Side-chain requirements of a nanobody directed at a bacterial peptidase C-terminal domain

The target is a peptidase C-terminal archaeal/bacterial domain-containing protein from an Acidobacteriota bacterium. Its site consists mostly of strand residues, and the binder is a 113-residue nanobody. All structures and binding effects described here are computed rather than measured, and may be mistaken.

Target sequence: MRRLTLPLAGLLCALGAAACGSSLLSQIPTAPSSSPKTDTFAGQLTTNGGTSFSFTTVASGPVKATLTDVGGGVAIGFSLGTWDGTTCHLVMANDAAVAGAVLSGTASSAGTYCVRVYDPSPSTVTDAVSYSVNVEYPGPKT

Starting nanobody: EVQLVESGGGVVQPGGSLRLSCVASRIDFSSSSMAWYRQTPGNQRDWLATIFSNGNTYYADSVKGRFTVSRDNAKNTVYLQMNSLRPEDTALYYCRDNKSNYWGQGTLVTVSS

Predicted starting complex, target first:
Amino acid sequence: MRRLTLPLAGLLCALGAAACGSSLLSQIPTAPSSSPKTDTFAGQLTTNGGTSFSFTTVASGPVKATLTDVGGGVAIGFSLGTWDGTTCHLVMANDAAVAGAVLSGTASSAGTYCVRVYDPSPSTVTDAVSYSVNVEYPGPKT
Amino acid sequence: EVQLVESGGGVVQPGGSLRLSCVASRIDFSSSSMAWYRQTPGNQRDWLATIFSNGNTYYADSVKGRFTVSRDNAKNTVYLQMNSLRPEDTALYYCRDNKSNYWGQGTLVTVSS
Repeated sequence: MRRLTLPLAGLLCALGAAACGSSLLSQIPTAPSSSPKTDTFAGQLTTNGGTSFSFTTVASGPVKATLTDVGGGVAIGFSLGTWDGTTCHLVMANDAAVAGAVLSGTASSAGTYCVRVYDPSPSTVTDAVSYSVNVEYPGPKT
Repeated sequence: EVQLVESGGGVVQPGGSLRLSCVASRIDFSSSSMAWYRQTPGNQRDWLATIFSNGNTYYADSVKGRFTVSRDNAKNTVYLQMNSLRPEDTALYYCRDNKSNYWGQGTLVTVSS
């Protein structure tokens, strides 16, 4: 098997299809009480550093974080987690993320979540590295 | 140094079950968040499940209802119970210590008739 793909783009399928068929999702999905919101986070990552950015969902729904740019083509750490007010508790991570990397999942409820960028172990950040992250999530109706 | 050793992989028919184990050493396991990932050749590692030190669990949609993550702090071990296995579940399975960011060496699961 060259490819075993449960595609990360399966987040889009979960919006419309296969996850809707499970017995735990027997309630018919209605028009969401939210609309997709995108936040952009940018900054510089220092050696052995890390920075978290929180975002608050107003309903259950898809979350998609994209590392849109990384200076110098450096691979960095990129994670998605739950926010407790001070710490991003890691749920999923990519320790070798380059520009275009995606982390996606489904928020099971309204709540506060986070993305984090970091210098992985072993370190890849020998000087300051710029980054940009987009996060799409269930936001307030516009 | 942190060491994570996965075991329990093997060959199983579709619809079968396997239980994977990951034994951790040289970490404060009771305070660590542990996760399972899998990887096929030529692809990035796919996140499957995470268990926090307080017992809270999270699952990827693709495995929710079929896979169950659990931990035994007395044995420094995290488990992945995999039920209703499909050919698409064939992969190298890794555990990860989210506190130290260390990975295990992986255990191979093959689901084929």

Numbering runs sequentially along each chain and follows no antibody scheme. The site centers on the target strand from His89 to Asn94 and the loop residue Asp95, together with Thr82, Thr106 and Tyr118. In the starting design, which is the first baseline, the nanobody meets it with both CDR and framework residues. From the framework, Tyr37 and Trp47 hydrogen-bond to the target backbone at Ala93 and Val91 respectively, Trp47 also rests against target Val91 and Met92, and Asp61 hydrogen-bonds to target Thr106.

The first mutant, N56K, places a long cationic side chain at a CDR2 position where asparagine has no persistent contact with the target. It is strongly disfavored by the calculation. No reliable binding mode emerges, and the original contacts do not explain why.

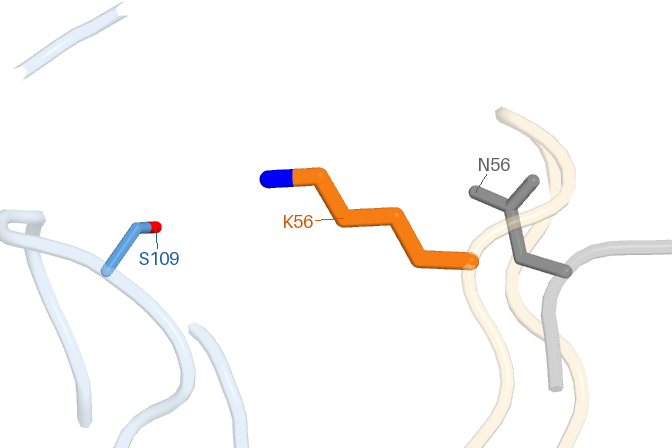
N56K is shown with target Ser109, with the old side chain in gray, the new one in orange and the target in blue, as in all close-ups. Throughout, dashed lines are the polar contacts of just the one model drawn; the text counts only contacts that most of the models share.

F52I + R96V replaces Phe52 of CDR2, which lies against target His89, Leu90 and Val91, and Arg96 of CDR3, which forms a salt bridge with target Asp95. The pair is predicted to be severely damaging, and the nanobody cannot be placed with confidence. Losing either the aromatic surface or the charge could be responsible.

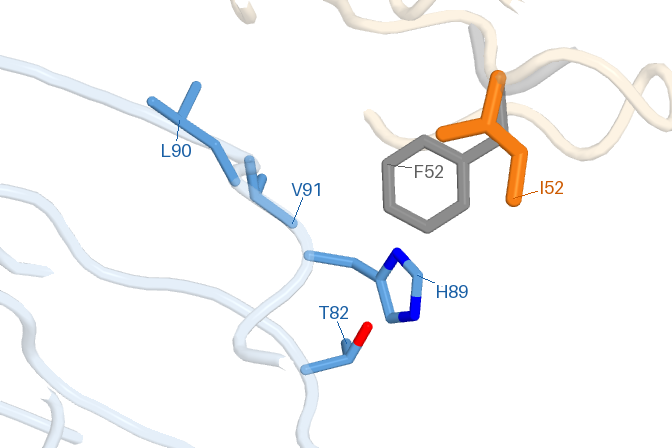
F52I is overlaid on the baseline pose, with target Thr82, His89, Leu90 and Val91.

Tyr58 of CDR2 covers target Thr82 and Val91, and Y58N exchanges its ring for a short amide. This edit is expected to hurt greatly. The modelled complex becomes uncertain, plausibly because asparagine is too small and polar to cover the methyl groups of those residues.

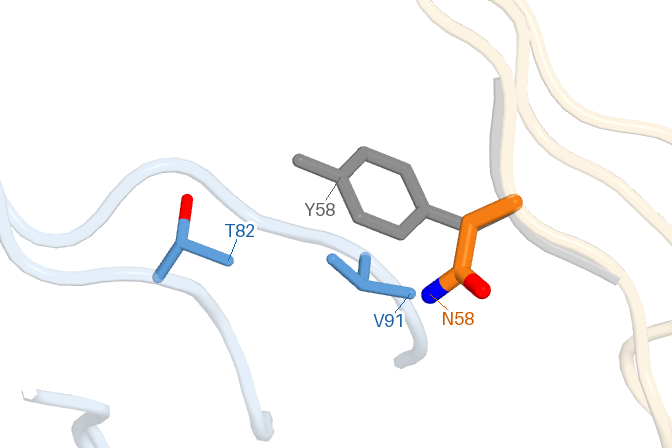
Y58N is overlaid on the baseline pose, with target Thr82 and Val91.

N101G removes the side chain of a CDR3 asparagine that makes no lasting target contact. The calculation strongly favors this mutant, which becomes the baseline. Gly101 only grazes target Asp95, but the nanobody settles into a different position. Glycine may allow a backbone conformation or a closer approach that asparagine hinders, since the direct contact seems too slight to account for the gain.

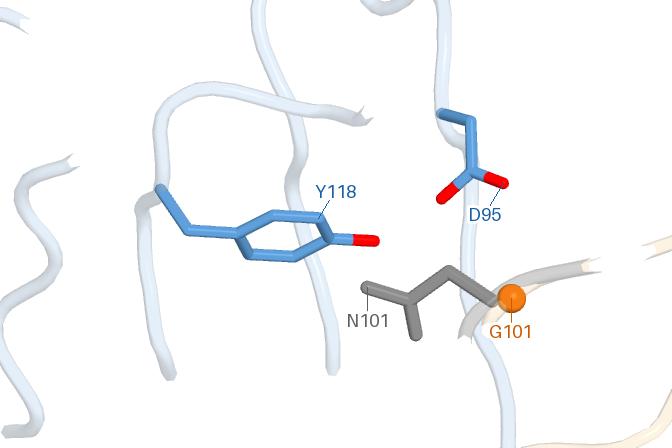
N101G is shown with target Asp95 and Tyr118.

In S33F + F52N, a ring is added at Ser33 of CDR1, which just brushes target Leu90, and removed at Phe52, which lies over target His89 to Val91. The combination is predicted to be highly deleterious. It yields no dependable pose, so the new ring apparently cannot stand in for the old one, although it might also be an obstacle in itself.

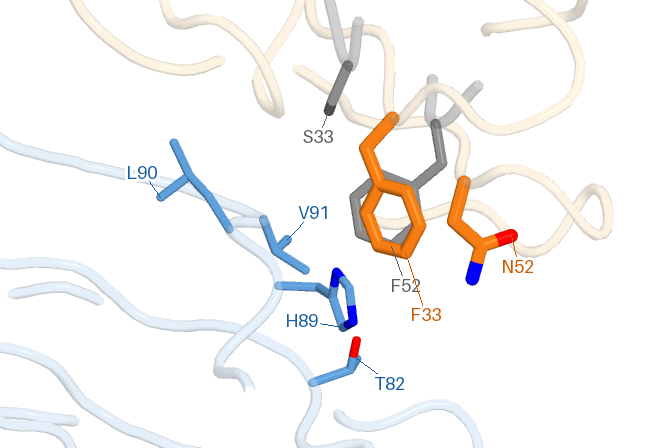
S33F + F52N is shown with target Thr82, His89, Leu90 and Val91.

N56K + Y58F combines lysine at the noncontacting Asn56 with removal of the hydroxyl from Tyr58, the ring over target Thr82 and Val91. This mutant is predicted to be beneficial, and both edits join N101G in the baseline. Phe58 keeps the same partners, Lys56 finds no stable one, and Phe52 loses its contact with target Leu90. The hydroxyl thus appears dispensable, but neither edit can be credited alone. The earlier penalty for N56K evidently depends on the surrounding sequence.

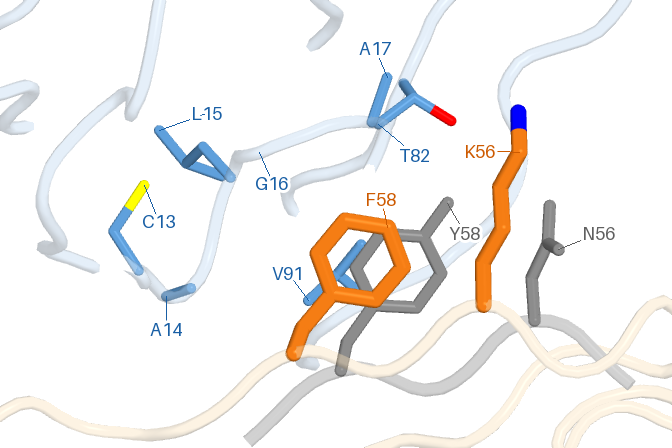
N56K + Y58F is shown with target Thr82, Val91 and Cys13 to Ala17.

R96S substitutes a small neutral residue for the arginine paired with target Asp95. It is expected to hurt binding substantially. Ser96 holds no steady contact, the nanobody moves, and its Asn98 trades packing against target Leu90 for a hydrogen bond to the Val91 backbone. This single edit suggests that the salt bridge helps to fix the binder's orientation, and that the new bond is a poor replacement.

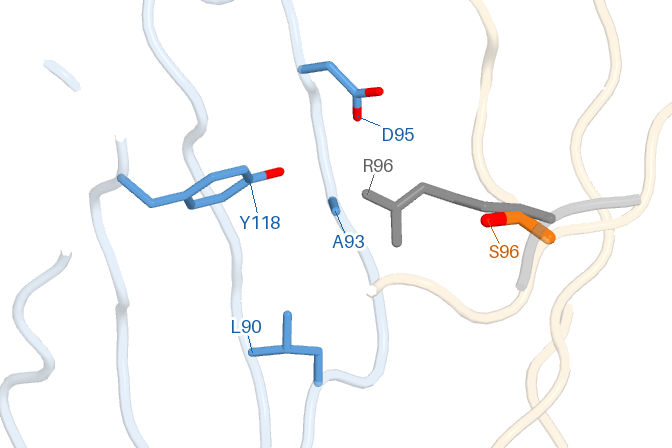
R96S is shown with target Leu90, Ala93, Asp95 and Tyr118.

K56I + T57K moves the positive charge one place along CDR2 and leaves a branched hydrophobic residue behind. Neither original side chain consistently touches the target. The calculation heavily disfavors the mutant. The new residues also lack stable partners, and Phe52 even regains target Leu90, so the contacts leave this result unexplained.

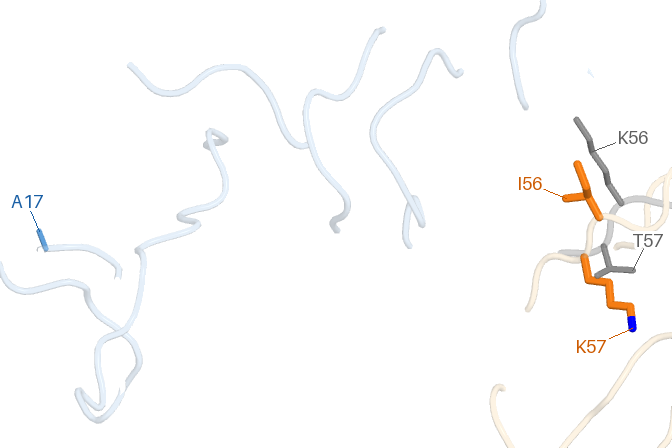
K56I + T57K is shown with target Ala17.

Asn98 of CDR3 leans on target Leu90, and N98G deletes its side chain. The effect is predicted to be very damaging, with no well-defined complex. Lost packing, added loop flexibility or both may be the cause. The benefit of glycine at position 101 does not extend to this nearby position.

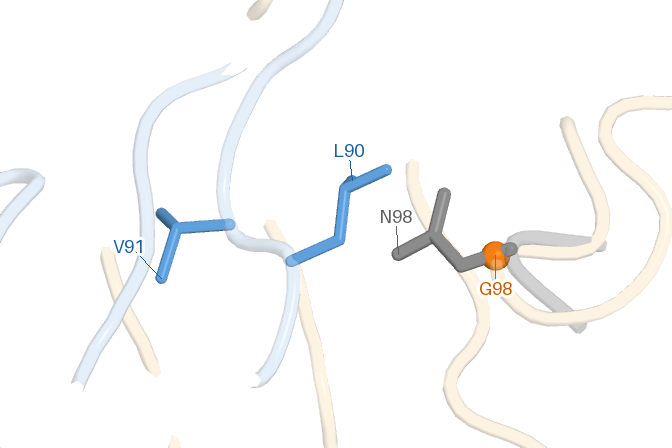
N98G is overlaid on the baseline pose, with target Leu90 and Val91.

T50R alters a CDR2 threonine that both packs against target Val91 and hydrogen-bonds to its backbone. Arginine here is predicted to be strongly deleterious. The binding geometry is left unresolved, probably because a long charged side chain cannot fit where threonine sits so close to the target strand.

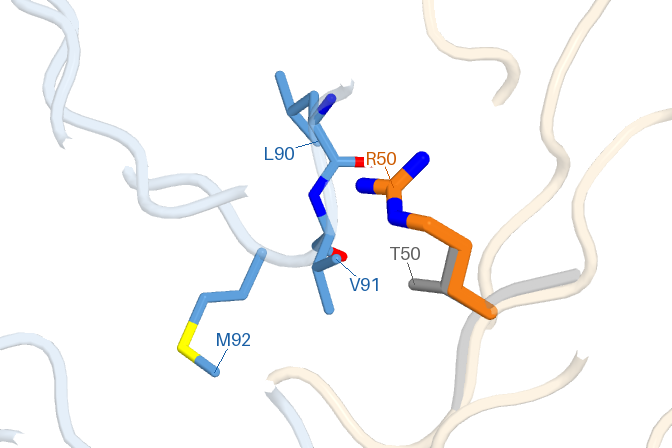
T50R is overlaid on the baseline pose, with target Leu90, Val91 and Met92.

Y59L + R96F changes Tyr59, a CDR2 residue without a regular target partner, and puts an aromatic ring in place of the arginine that pairs with target Asp95. The mutant is sharply disfavored by the calculation and has no trustworthy pose. Loss of the salt bridge would agree with R96S, though a contribution from Leu59 cannot be excluded.

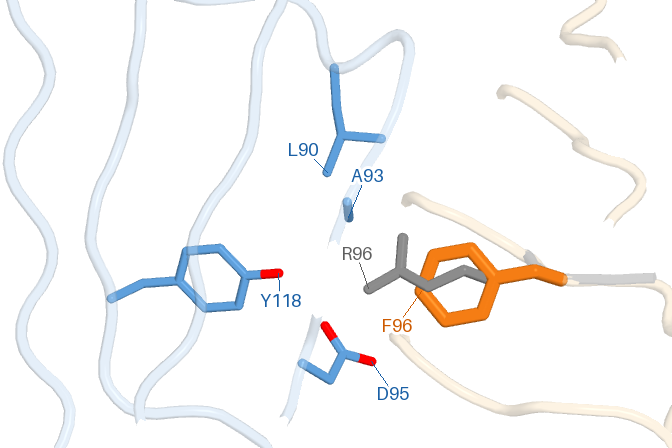
R96F is overlaid on the baseline pose, with target Leu90, Ala93, Asp95 and Tyr118.

T50Q offers a neutral amide in place of the threonine bonded to the backbone of target Val91. It is expected to hurt severely, and no convincing complex results. Glutamine can form hydrogen bonds, but its polar group lies farther from the main chain, which suggests that polarity is insufficient without the appropriate reach.

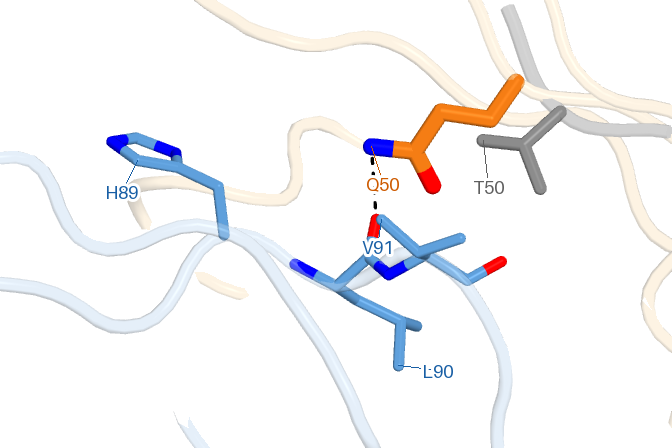
T50Q is shown with target His89, Leu90 and Val91.

With T50L, the same threonine beside target Val91 gives way to a purely hydrophobic residue. The edit is predicted to be highly damaging. Placement is again uncertain, and leucine has no hydroxyl to offer the target backbone. All three replacements are larger than threonine, so a tight space that calls for a short hydrogen-bonding group would account for them together.

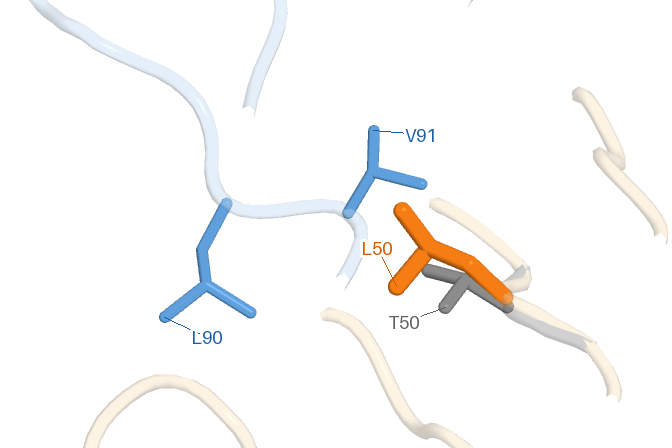
T50L is overlaid on the baseline pose, with target Leu90 and Val91.

F58E + R96K introduces an acid where Phe58 covers target Thr82 and Val91, and a different base where Arg96 meets target Asp95. The calculation strongly disfavors the pair and gives no reliable arrangement. A carboxylate would be costly to bury against valine, while lysine lacks the broad hydrogen-bonding group of arginine. Because the edits come together, whether lysine alone would serve remains open.

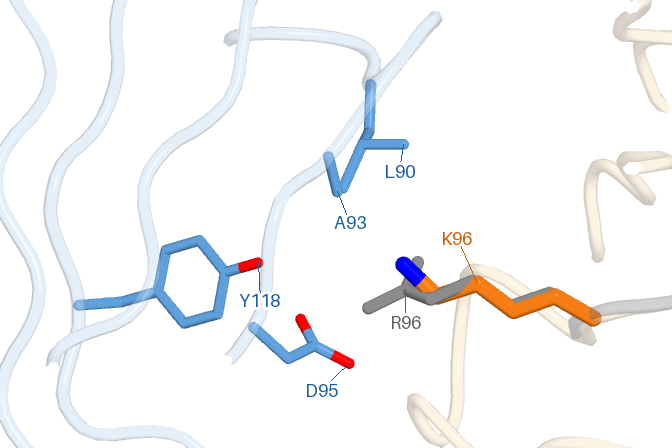
R96K is overlaid on the baseline pose, with target Leu90, Ala93, Asp95 and Tyr118.

Y59F takes the hydroxyl from Tyr59, which has no sustained contact with the target. The edit is predicted to be neutral and is not carried forward. Phe59 is similarly unengaged, consistent with a hydroxyl that adds little to the interface.

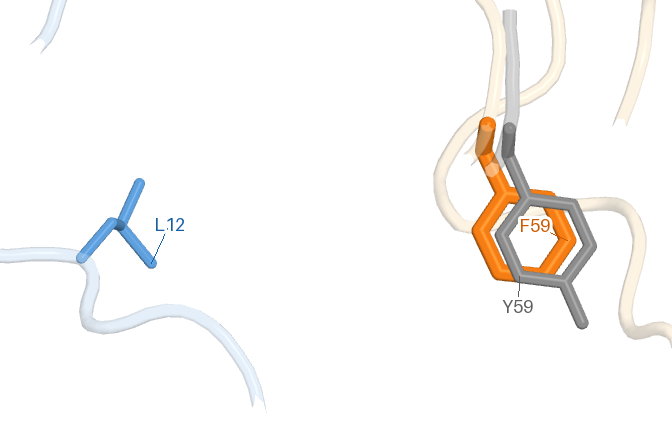
Y59F is shown with target Leu12.

F58M replaces the ring over target Thr82 and Val91 with a flexible hydrophobic chain. It is predicted to be markedly deleterious. Met58 still reaches Val91 but no longer touches Thr82. Taken with the other variants at this position, this implies that a broad, flat ring matters beyond hydrophobicity alone.

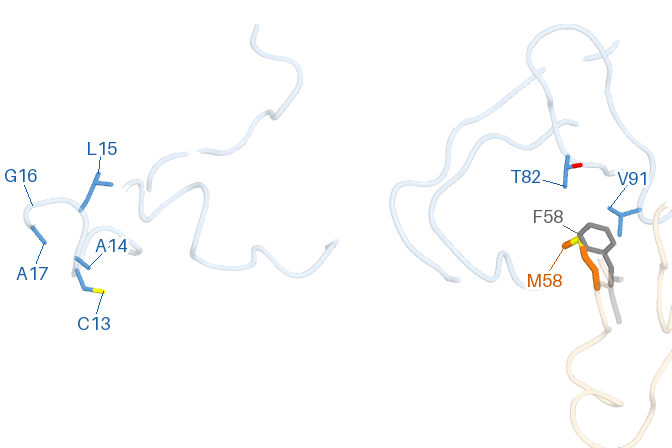
F58M is shown with target Thr82, Val91 and Cys13 to Ala17.

F52I + Y59F changes Phe52, which now rests on target His89 and Val91, along with the noncontacting Tyr59. The mutant is expected to hurt, though less than F58M. Ile52 only skims target Thr82 and Leu90. The binder's Ser33 and Asn98 gain hydrogen bonds to the Leu90 backbone, while its Asp61 loses the bond to target Thr106. Since Y59F alone is neutral, the likely cause is isoleucine's failure to reproduce the ring's packing.

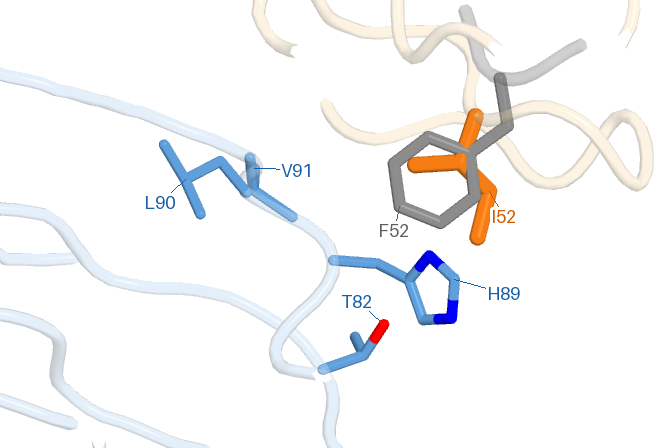
F52I is shown with target Thr82, His89, Leu90 and Val91.

The best design overall is therefore N56K + Y58F + N101G, which the calculation strongly favors over the starting nanobody. Its interface is confidently predicted, retains nearly all the original contacts, and adds a hydrogen bond from framework Trp103 to target Asp95.

Final nanobody: EVQLVESGGGVVQPGGSLRLSCVASRIDFSSSSMAWYRQTPGNQRDWLATIFSNGKTFYADSVKGRFTVSRDNAKNTVYLQMNSLRPEDTALYYCRDNKSGYWGQGTLVTVSS

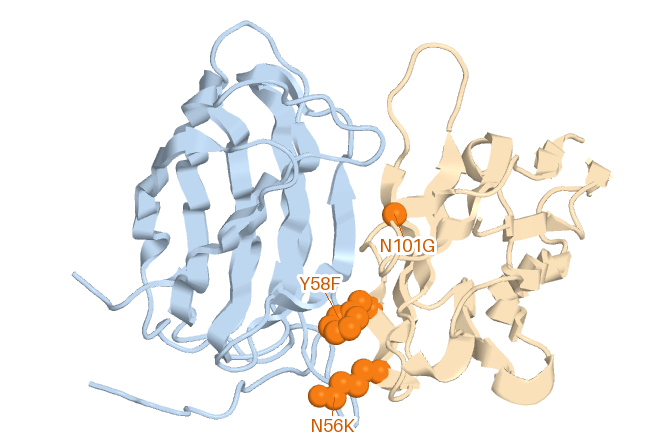
The whole final complex is shown with the target in pale blue, the binder in pale orange and the side chains that differ from the start as orange spheres.

Against this target, the predictions favor a binder that hydrogen-bonds to the backbone of the strand around Val91, covers the neighboring side chains with aromatic rings, and supplies a countercharge for Asp95. On the nanobody, that means a compact threonine at position 50, phenylalanine at 52, phenylalanine or tyrosine at 58, arginine at 96, and asparagine rather than glycine at 98. Framework Tyr37, Trp47, Asp61 and Trp103 complete the modelled interface, although no mutant tests them.

The predictions also favor glycine at position 101 and tolerate either tyrosine or phenylalanine at 59, while lysine at 56 is supported only alongside Phe58 and Gly101. They argue against enlarging Thr50, removing the rings at 52 and 58, or giving up the charge at 96. Positions 56 and 57 call for caution as well, because edits there can carry a large predicted cost even without a steady contact with the target.